# Designing an antibody Fv against an archaeal thioredoxin

The target is a thioredoxin from Candidatus Woesearchaeota, a member of a family of small redox proteins.

Target sequence: MITYLTKENFVSEVNKSDIPVLIDFWASWCMPCLMMAPVFEDVAKEYDGRLKFVKLSTEEMPEMASAYGVQSIPSLVLVHKNREIERLVGYMPKPVFKASIEQLIKKHPEIFKK

Starting antibody Fv: VH: QVQLQESGAELVRPGASVKLSCKASGYINTVSKINWVKQRPGQGLEWIGNILLLSGKTNYNQKFKDKATLTVDKSSNTAYIQLSSPTSEDSAVYYCTRQVTYRVYWGQGTTLTVSA VL: DIQLTQSPALMSASPGEKVTMTCSASSSILAIYWYQQKPRSSPKPWIYLTNYLASGVPARFSGSGSGTSYSLTISSMEAEDAATYYCQQSYGRPWTFGGGTKLELK

The predicted pose of the binder on its target:
Amino acid sequence: MITYLTKENFVSEVNKSDIPVLIDFWASWCMPCLMMAPVFEDVAKEYDGRLKFVKLSTEEMPEMASAYGVQSIPSLVLVHKNREIERLVGYMPKPVFKASIEQLIKKHPEIFKK
Amino acid sequence: QVQLQESGAELVRPGASVKLSCKASGYINTVSKINWVKQRPGQGLEWIGNILLLSGKTNYNQKFKDKATLTVDKSSNTAYIQLSSPTSEDSAVYYCTRQVTYRVYWGQGTTLTVSA
Amino acid sequence: DIQLTQSPALMSASPGEKVTMTCSASSSILAIYWYQQKPRSSPKPWIYLTNYLASGVPARFSGSGSGTSYSLTISSMEAEDAATYYCQQSYGRPWTFGGGTKLELK
């Protein structure tokens, strides 16, 4: 099940996470974001325990989206130990999204532990 | 789990005001909204409009703006549709729906019959 | 308004037949939703976002399309698939539905 970030759970779900966190910045009016959602959900199951998939609504938490410099949605921001590592921008079909994640893992082996 | 519970069937005379309800459950936030959809017997589906559960902000299909009034009781998470001056053309099943991300949830529908 | 035109309005198929129905949009959209409705029941979400099957929908169903042209396919007709199918778009306002395709068992 994908965790939706709130002001109350952000620190525990993101800042205190032992594994890297992939944050999906989205809005309900954004059709590409809605198209990305099932892809995000499916792929999340494949990386359980290695990469934490969470969602952040720019409608509910606009200040947090602004703090991350999110200028377009969907944006998928990889965070580890309170630092942005990389981001992926725009809708991606499942094969492209999985390939992108595998490239992130290859590029940043020190943050993706077993 | 998202659930939508609609009010029971209604039989009204022409011109008698009618108000149908839809109680929403599950997580409710500032962007949660209820959509209303009309289906006349043996016919297709028409979107009437929607309402934000916490703010009461409405968006109407232009076709229905003079027929339907959408309201909400924030304390009970209940949305309402009021139909002005009902006629036989308003006899239909009225559905409420809720979209959560890409998933859509439907109530069971409320049958409205406007008698002659 | 974005008009959705479903074709055919009525069709029949024998068990085991492949079924394809279409939904055409009057202007380009990004995705379509499909609903199945049986008599005296509410519409059931069937396919989300063009090609994602709703929970409990048999794998014989699939959806495809882009732009102005979308389709729902049943690879092998089953008796329980007899129903009316509606497409819906929420890309533009107002939200609009197609007129439906009634699929009957032959």

The site combines a helical face (Met31, Pro32, Leu34, Met35, Ala37, Pro38, Val39, Glu41), strand residues (Trp26, Lys55, Ser57) and loops (Tyr4, Ser28, Glu59, Glu60). Binder residues are marked HC (heavy chain) or LC (light chain), and unmarked residues are the target's. Numbering is sequential along each chain.

All structures and effects on binding are computed, not measured. Each mutant is made from and compared with the running best, initially the starting Fv.

## Mutant 1

Problem: Does HC N29S strengthen binding to the target?

Solution: No, predicted binding stays about the same. In CDR-H1, HC Asn29 packs against Glu60 and hydrogen-bonds to it. Serine keeps only the bond, so the packing seems dispensable. The starting Fv remains the running best.

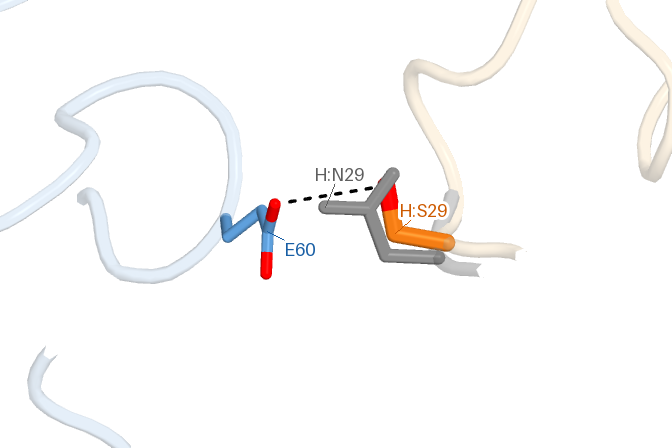
HC N29S beside Glu60, with the old side chain gray, the new one orange and target residues blue. Here and below, any dashes link polar atoms that lie close in one sampled model; a bond that most other predictions lack is treated as absent in the text.

## Mutant 2

Problem: HC Y27F with LC L30Y, A31S and Y91F: good idea or bad idea for binding?

Solution: Bad idea; predicted binding drops. In CDR-L1, LC Tyr30 keeps leucine's contacts with Met31 and Met35 but loses Pro32, while LC Ser31 makes no steady contact. HC Phe27 picks up Tyr4, and LC Phe91 stays on Met31. A poorer fit around Pro32 may contribute, though no substitution is isolated.

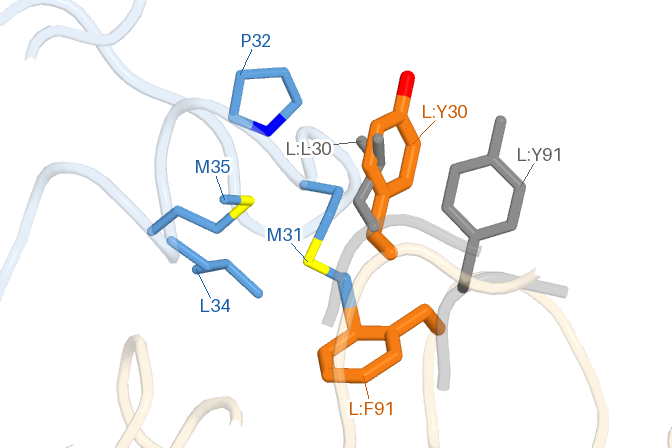
LC L30Y and Y91F with Met31, Pro32, Leu34 and Met35.

## Mutant 3

Problem: Are HC N29S and T101D with LC G92T and R93N likely to hurt the interaction?

Solution: No, they are predicted to help. In CDR-H3, HC Thr101 simply rests against Tyr4. Aspartate hydrogen-bonds to it and forms a salt bridge with Lys55, which plausibly outweighs the like charge of nearby Glu41. HC Ser29 only grazes Glu60 and neither LC position makes steady contact, so the aspartate is the likeliest, though unproven, cause. All four carry forward.

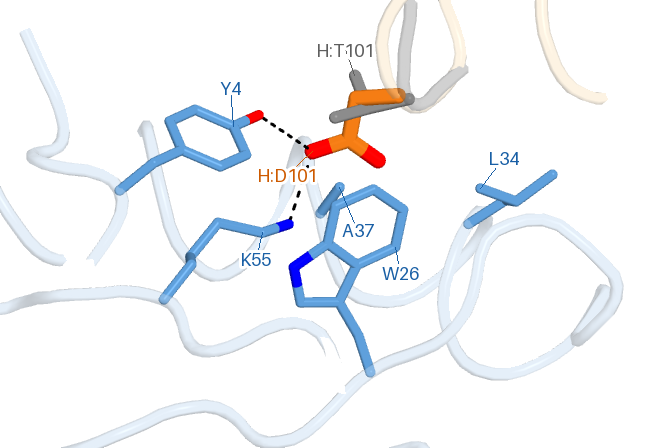
HC T101D among Tyr4, Trp26, Leu34, Ala37 and Lys55.

## Mutant 4

Problem: If the running best acquires HC R103W and LC S90T, which way does binding move?

Solution: Downward, the prediction says. HC Arg103 in CDR-H3 forms a salt bridge with Glu41, whereas uncharged tryptophan finds no steady partner. LC position 90 grazes Met31 either way, so the lost charge pair is the probable cost.

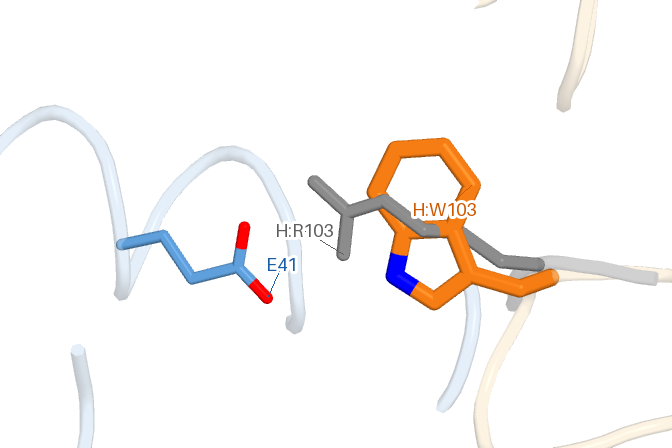
HC R103W near Glu41.

## Mutant 5

Problem: What do HC K33E, HC Y102F and LC L49M do to binding?

Solution: They greatly weaken predicted binding, and the mutant cannot be placed reliably on the target. In the running best, HC Tyr102 lies against Ala37 and Pro38 and hydrogen-bonds to Glu41, LC Leu49 covers Leu34, Met35 and Pro38, and HC Lys33 brushes Ser28. Phenylalanine lacks tyrosine's hydroxyl, and glutamate adds negative charge near an acidic loop, but any of the three could be responsible.

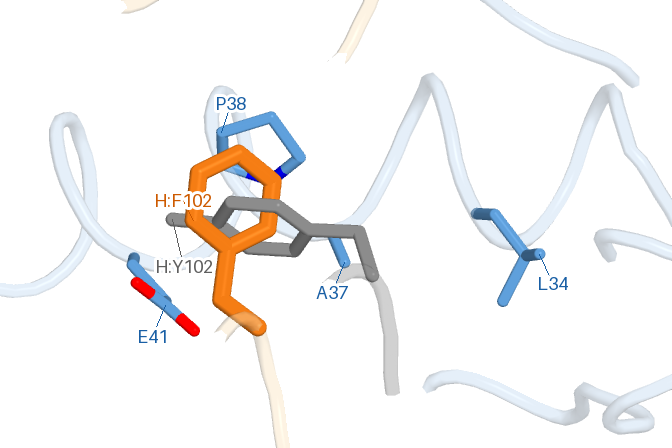
HC Y102F, laid onto the earlier design's pose, with Leu34, Ala37, Pro38 and Glu41.

## Mutant 6

Problem: Do HC T30V and R103Y with LC L30Y and Y52R strengthen binding?

Solution: No, modelled binding gets weaker. HC Val30 and LC Tyr30 preserve their predecessors' contacts, and LC Arg52 stays on Pro38 while adding a salt bridge to Asp42. HC Tyr103, however, gives up the bridge to Glu41. As in mutant 4, that loss is a likely contributor.

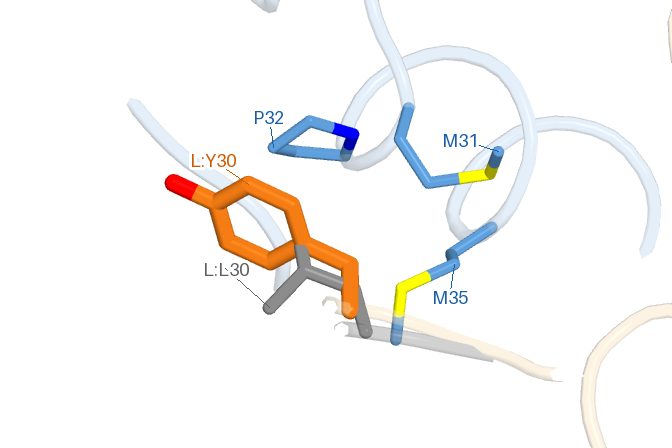
LC L30Y with Met31, Pro32 and Met35.

## Mutant 7

Problem: HC S29L and S32H with LC A31N: good idea or bad idea?

Solution: Bad idea; expected affinity falls. Neither new HC side chain holds a contact, and LC Asn31 only skims Met31 and Met35. Elsewhere, the HC gains packing on Tyr4, Glu59 and Glu60, but LC Leu30 loses Pro32 and Met35, and LC Leu49 loses Met35. The trade suggests that covering the hydrophobic helical face matters more.

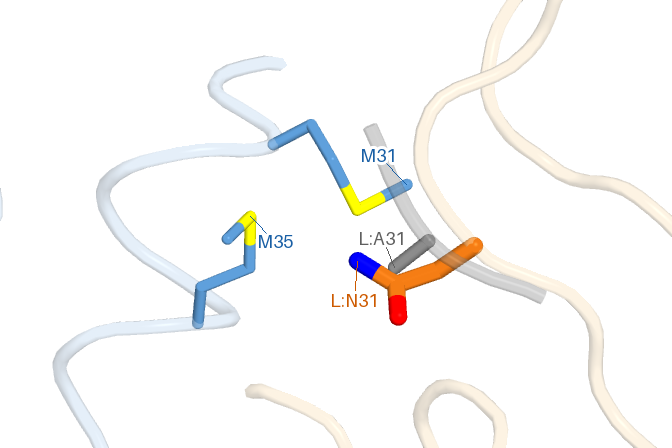
LC A31N with Met31 and Met35.

## Mutant 8

Problem: Is LC S90M likely to hurt the interaction?

Solution: No, it should help, according to the prediction. Both serine and methionine make only glancing contact with Met31 from this CDR-L3 position, so the contacts do not explain the gain. The longer, nonpolar side chain may support the loop. It joins the running best.

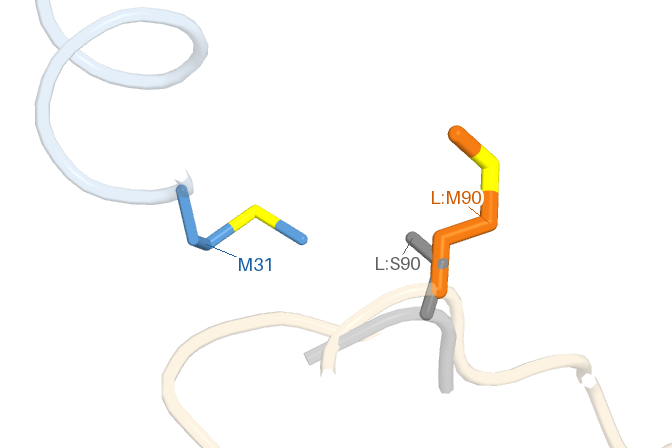
LC S90M near Met31.

## Mutant 9

Problem: If the running best acquires LC A31S and Y91N, which way does binding move?

Solution: Upward, by the prediction. LC Ala31 and Tyr91 only brush Met31, whereas LC Ser31 packs against Met31 and Met35, and LC Asn91 against Met31. Removing the bulky ring may let both loops settle closer, which would fit LC Ser31 making no steady contact in mutant 2, where LC position 91 is aromatic. Both carry forward.

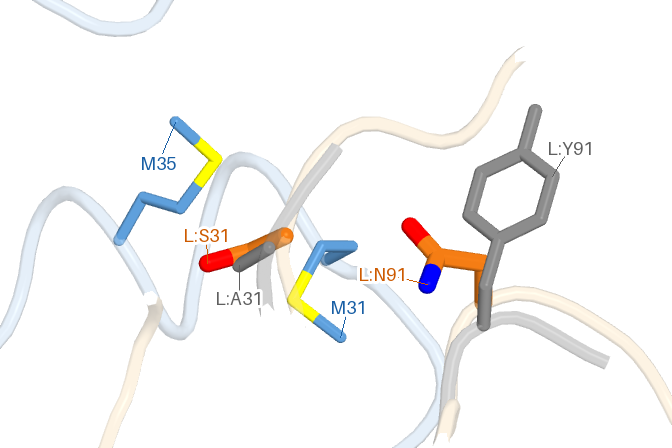
LC A31S and Y91N with Met31 and Met35.

## Mutant 10

Problem: What does HC Y102W do to binding?

Solution: Nothing notable; predicted binding holds steady. Tryptophan keeps the packing on Ala37, Pro38 and Glu41 and, like tyrosine, can donate a hydrogen bond to Glu41. It also reaches Leu34, and LC Leu30 gains Met35, with no clear benefit. The running best keeps tyrosine.

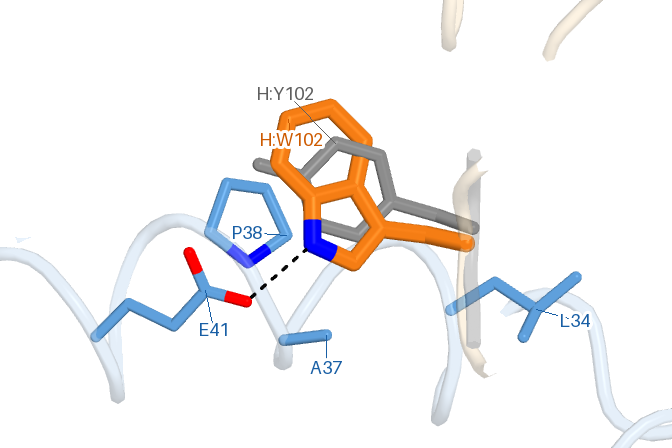
HC Y102W with Leu34, Ala37, Pro38 and Glu41.

## Mutant 11

Problem: Does HC L52A with LC S31A, M90S and N91Y strengthen binding?

Solution: No, predicted binding gets much weaker. The LC substitutions undo mutants 8 and 9, leaving these positions only a faint touch on Met31. In CDR-H2, HC Ala52 loses leucine's light contact with Glu59 and Glu60. New hydrogen bonds from HC Tyr27 and Ser29 to Glu60 apparently cannot compensate.

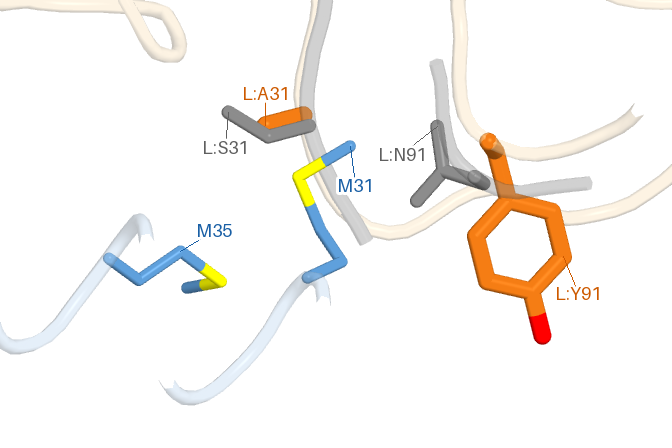
LC S31A and N91Y with Met31 and Met35.

## Mutant 12

Problem: HC T30P and Y102V with LC L30S and Y52V: good idea or bad idea?

Solution: Bad idea; computed binding drops sharply, and no dependable pose emerges. Three side chains on the helical face shrink together: HC Tyr102 and LC Tyr52, which both cover Pro38, and LC Leu30, which covers Met31 and Pro32. Proline may also distort CDR-H1 where HC Thr30 meets Glu60. Their separate effects are unknown.

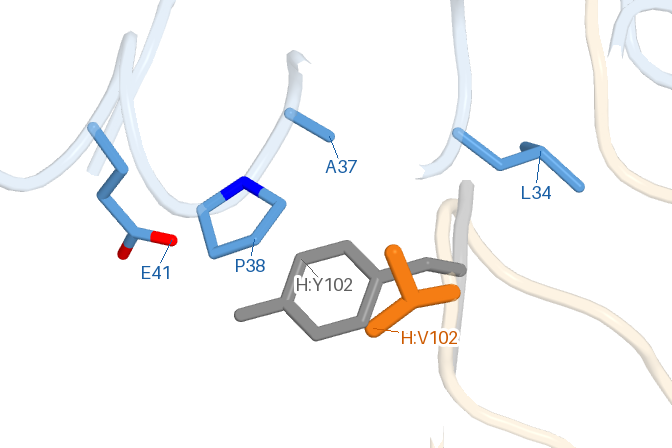
HC Y102V with Leu34, Ala37, Pro38 and Glu41.

## Mutant 13

Problem: Are HC K33W, L52Q and L53S likely to hurt the interaction?

Solution: No, they are expected to help. HC position 33 trades a hydrogen bond to Ser28 for one to Glu59, and HC Gln52 bonds to Glu59 too, where leucine only grazes it. Tryptophan and glutamine both offer NH donors suited to a carboxylate. HC position 53 still has no steady contact, while HC Thr30 gains Tyr4 and Trp26. The three carry forward and share the credit.

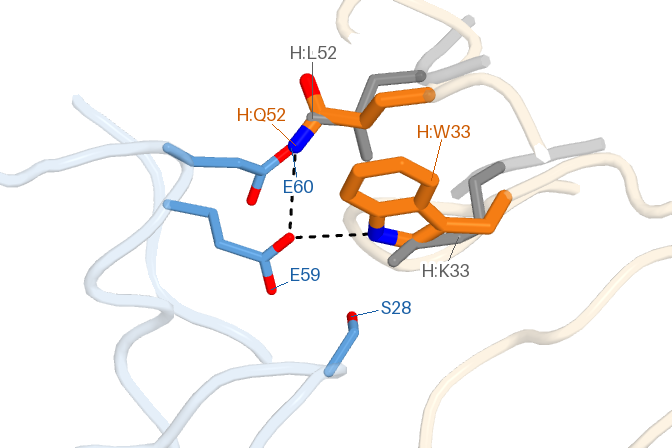
HC K33W and L52Q with Ser28, Glu59 and Glu60.

## Mutant 14

Problem: If the running best acquires HC S29L, V31Y and D101S with LC L30Y, which way does binding move?

Solution: Steeply downward, in the prediction. HC Ser101 forfeits aspartate's bonds to Tyr4 and Lys55. HC Tyr31 keeps Glu60 but loses valine's packing on Trp26 and Glu59, and HC Thr30 slips off Tyr4 and Trp26. These losses seem to outweigh HC Leu29 settling on Tyr4 and LC Tyr30 reaching Met35.

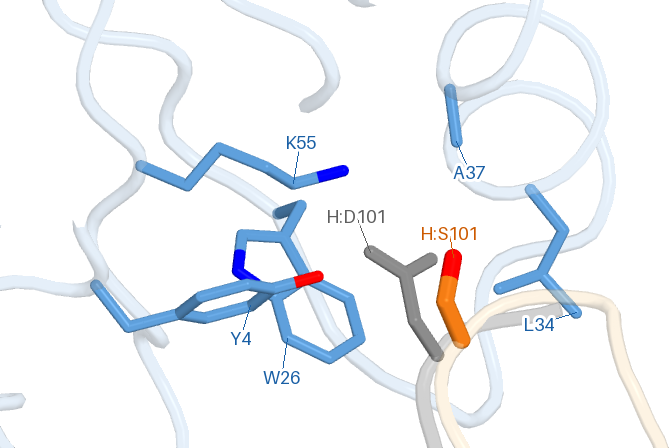
HC D101S among Tyr4, Trp26, Leu34, Ala37 and Lys55.

## Mutant 15

Problem: What does HC Y102T do to binding?

Solution: It severely weakens predicted binding. Threonine retains Leu34 but loses Ala37, Pro38 and Glu41, including the hydrogen bond, presumably because it is too short. The HC Arg103 salt bridge and the packing of HC Val31 on Trp26 also vanish. This lone substitution suggests that the tyrosine anchors its neighbors too.

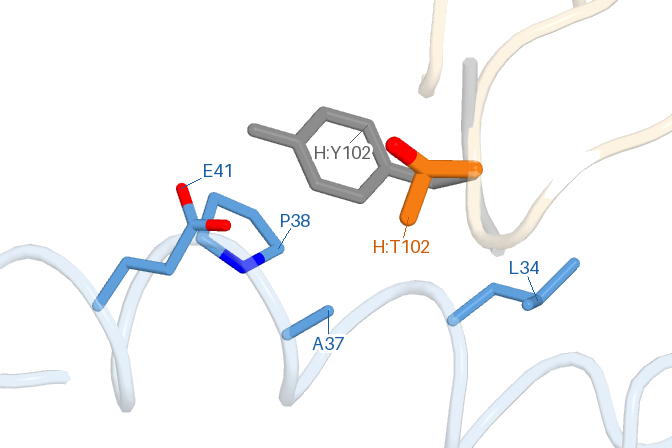
HC Y102T with Leu34, Ala37, Pro38 and Glu41.

## Mutant 16

Problem: Do HC D101F and LC N91F strengthen binding?

Solution: No, modelled binding gets far weaker. HC Phe101 lies against Tyr4, Trp26 and Lys55 but cannot make aspartate's hydrogen bond or salt bridge. LC Phe91 stays on Met31. HC Leu54 gains Glu60, while HC Val31 loses Trp26, HC Trp33 loses Glu59 and HC Tyr102 loses Leu34. Nonpolar bulk appears a poor replacement for the charge.

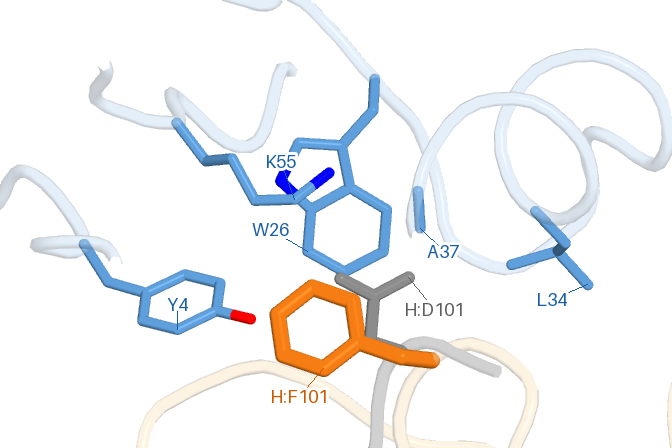
HC D101F among Tyr4, Trp26, Leu34, Ala37 and Lys55.

## Mutant 17

Problem: HC V31T and Y102H with LC M90L: good idea or bad idea?

Solution: Bad idea; predicted affinity plunges. The smaller ring of HC His102 covers Leu34, Ala37 and Pro38 but misses Glu41. HC Thr31, more polar than valine, keeps only Glu60, and LC Leu90 still grazes Met31. HC Thr30 loses Tyr4 and Trp26, and LC Ser31 loses Met35. Both HC substitutions are plausible causes.

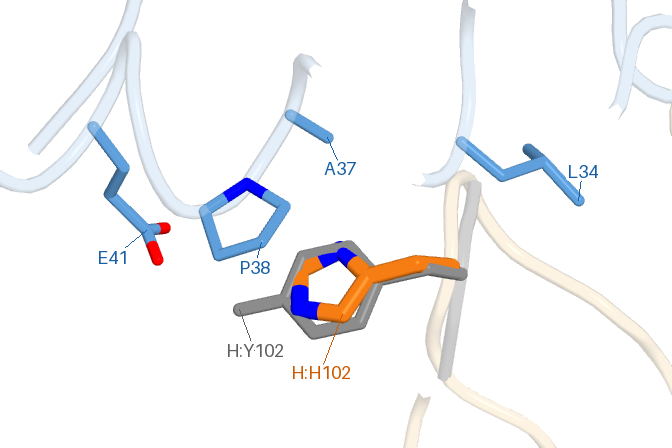
HC Y102H with Leu34, Ala37, Pro38 and Glu41.

## Mutant 18

Problem: Are HC D101T and LC M90P likely to hurt the interaction?

Solution: Yes, they are predicted to hurt it badly. HC Thr101 packs on Tyr4 and Trp26 without the hydrogen bond or the Lys55 salt bridge. HC Val31 loses Trp26, HC Trp33 its bond to Glu59, and HC Gln99 its bond to the Ser28 backbone. LC Pro90 sits more firmly on Met31 but may reshape CDR-L3, so the blame may be shared.

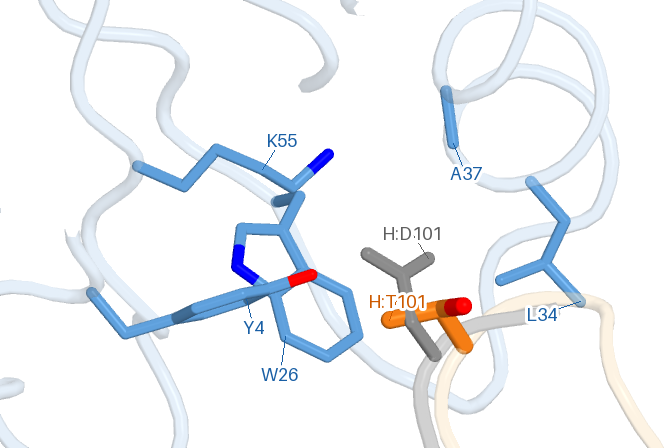
HC D101T among Tyr4, Trp26, Leu34, Ala37 and Lys55.

## The overall best

Mutant 13 is the overall best, with a confidently modelled interface and far stronger predicted binding than the start. It carries HC N29S, K33W, L52Q, L53S and T101D, and LC A31S, S90M, Y91N, G92T and R93N.

Final sequence: VH: QVQLQESGAELVRPGASVKLSCKASGYISTVSWINWVKQRPGQGLEWIGNIQSLSGKTNYNQKFKDKATLTVDKSSNTAYIQLSSPTSEDSAVYYCTRQVDYRVYWGQGTTLTVSA VL: DIQLTQSPALMSASPGEKVTMTCSASSSILSIYWYQQKPRSSPKPWIYLTNYLASGVPARFSGSGSGTSYSLTISSMEAEDAATYYCQQMNTNPWTFGGGTKLELK

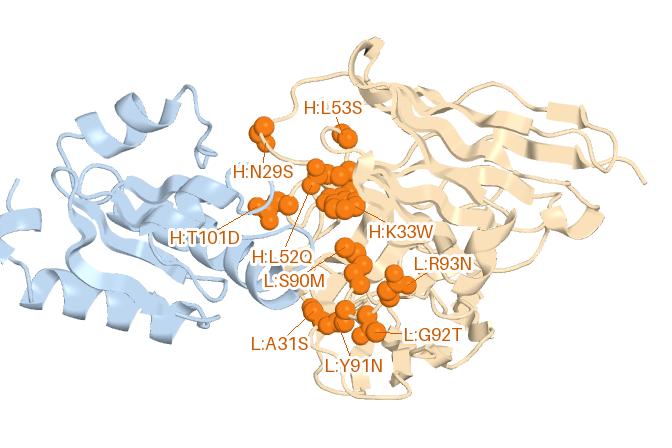
The final complex, with the target pale blue, the binder pale orange and side chains that differ from the start as orange spheres.

## What this target wants

In CDR-H3, the predictions favor aspartate at HC 101 for Lys55 and Tyr4, a large aromatic hydrogen-bond donor (tyrosine or tryptophan) at HC 102 for the helical face and Glu41, and arginine at HC 103 to pair with Glu41. Nearby, they favor donors to Glu59 at HC 33 and 52, and compact HC Thr30 and Val31 against Trp26.

The favored LC covers Met31 through Pro38 with Leu30, Leu49 and Tyr52, sets small Ser31 and Asn91 against Met31, and has methionine at position 90.

The predictions argue against threonine at HC 102. On less direct evidence from combined substitutions, they also disfavor phenylalanine, histidine or valine there, loss of the charge at HC 101 or 103, tyrosine at LC 30 and a return to an aromatic ring at LC 91.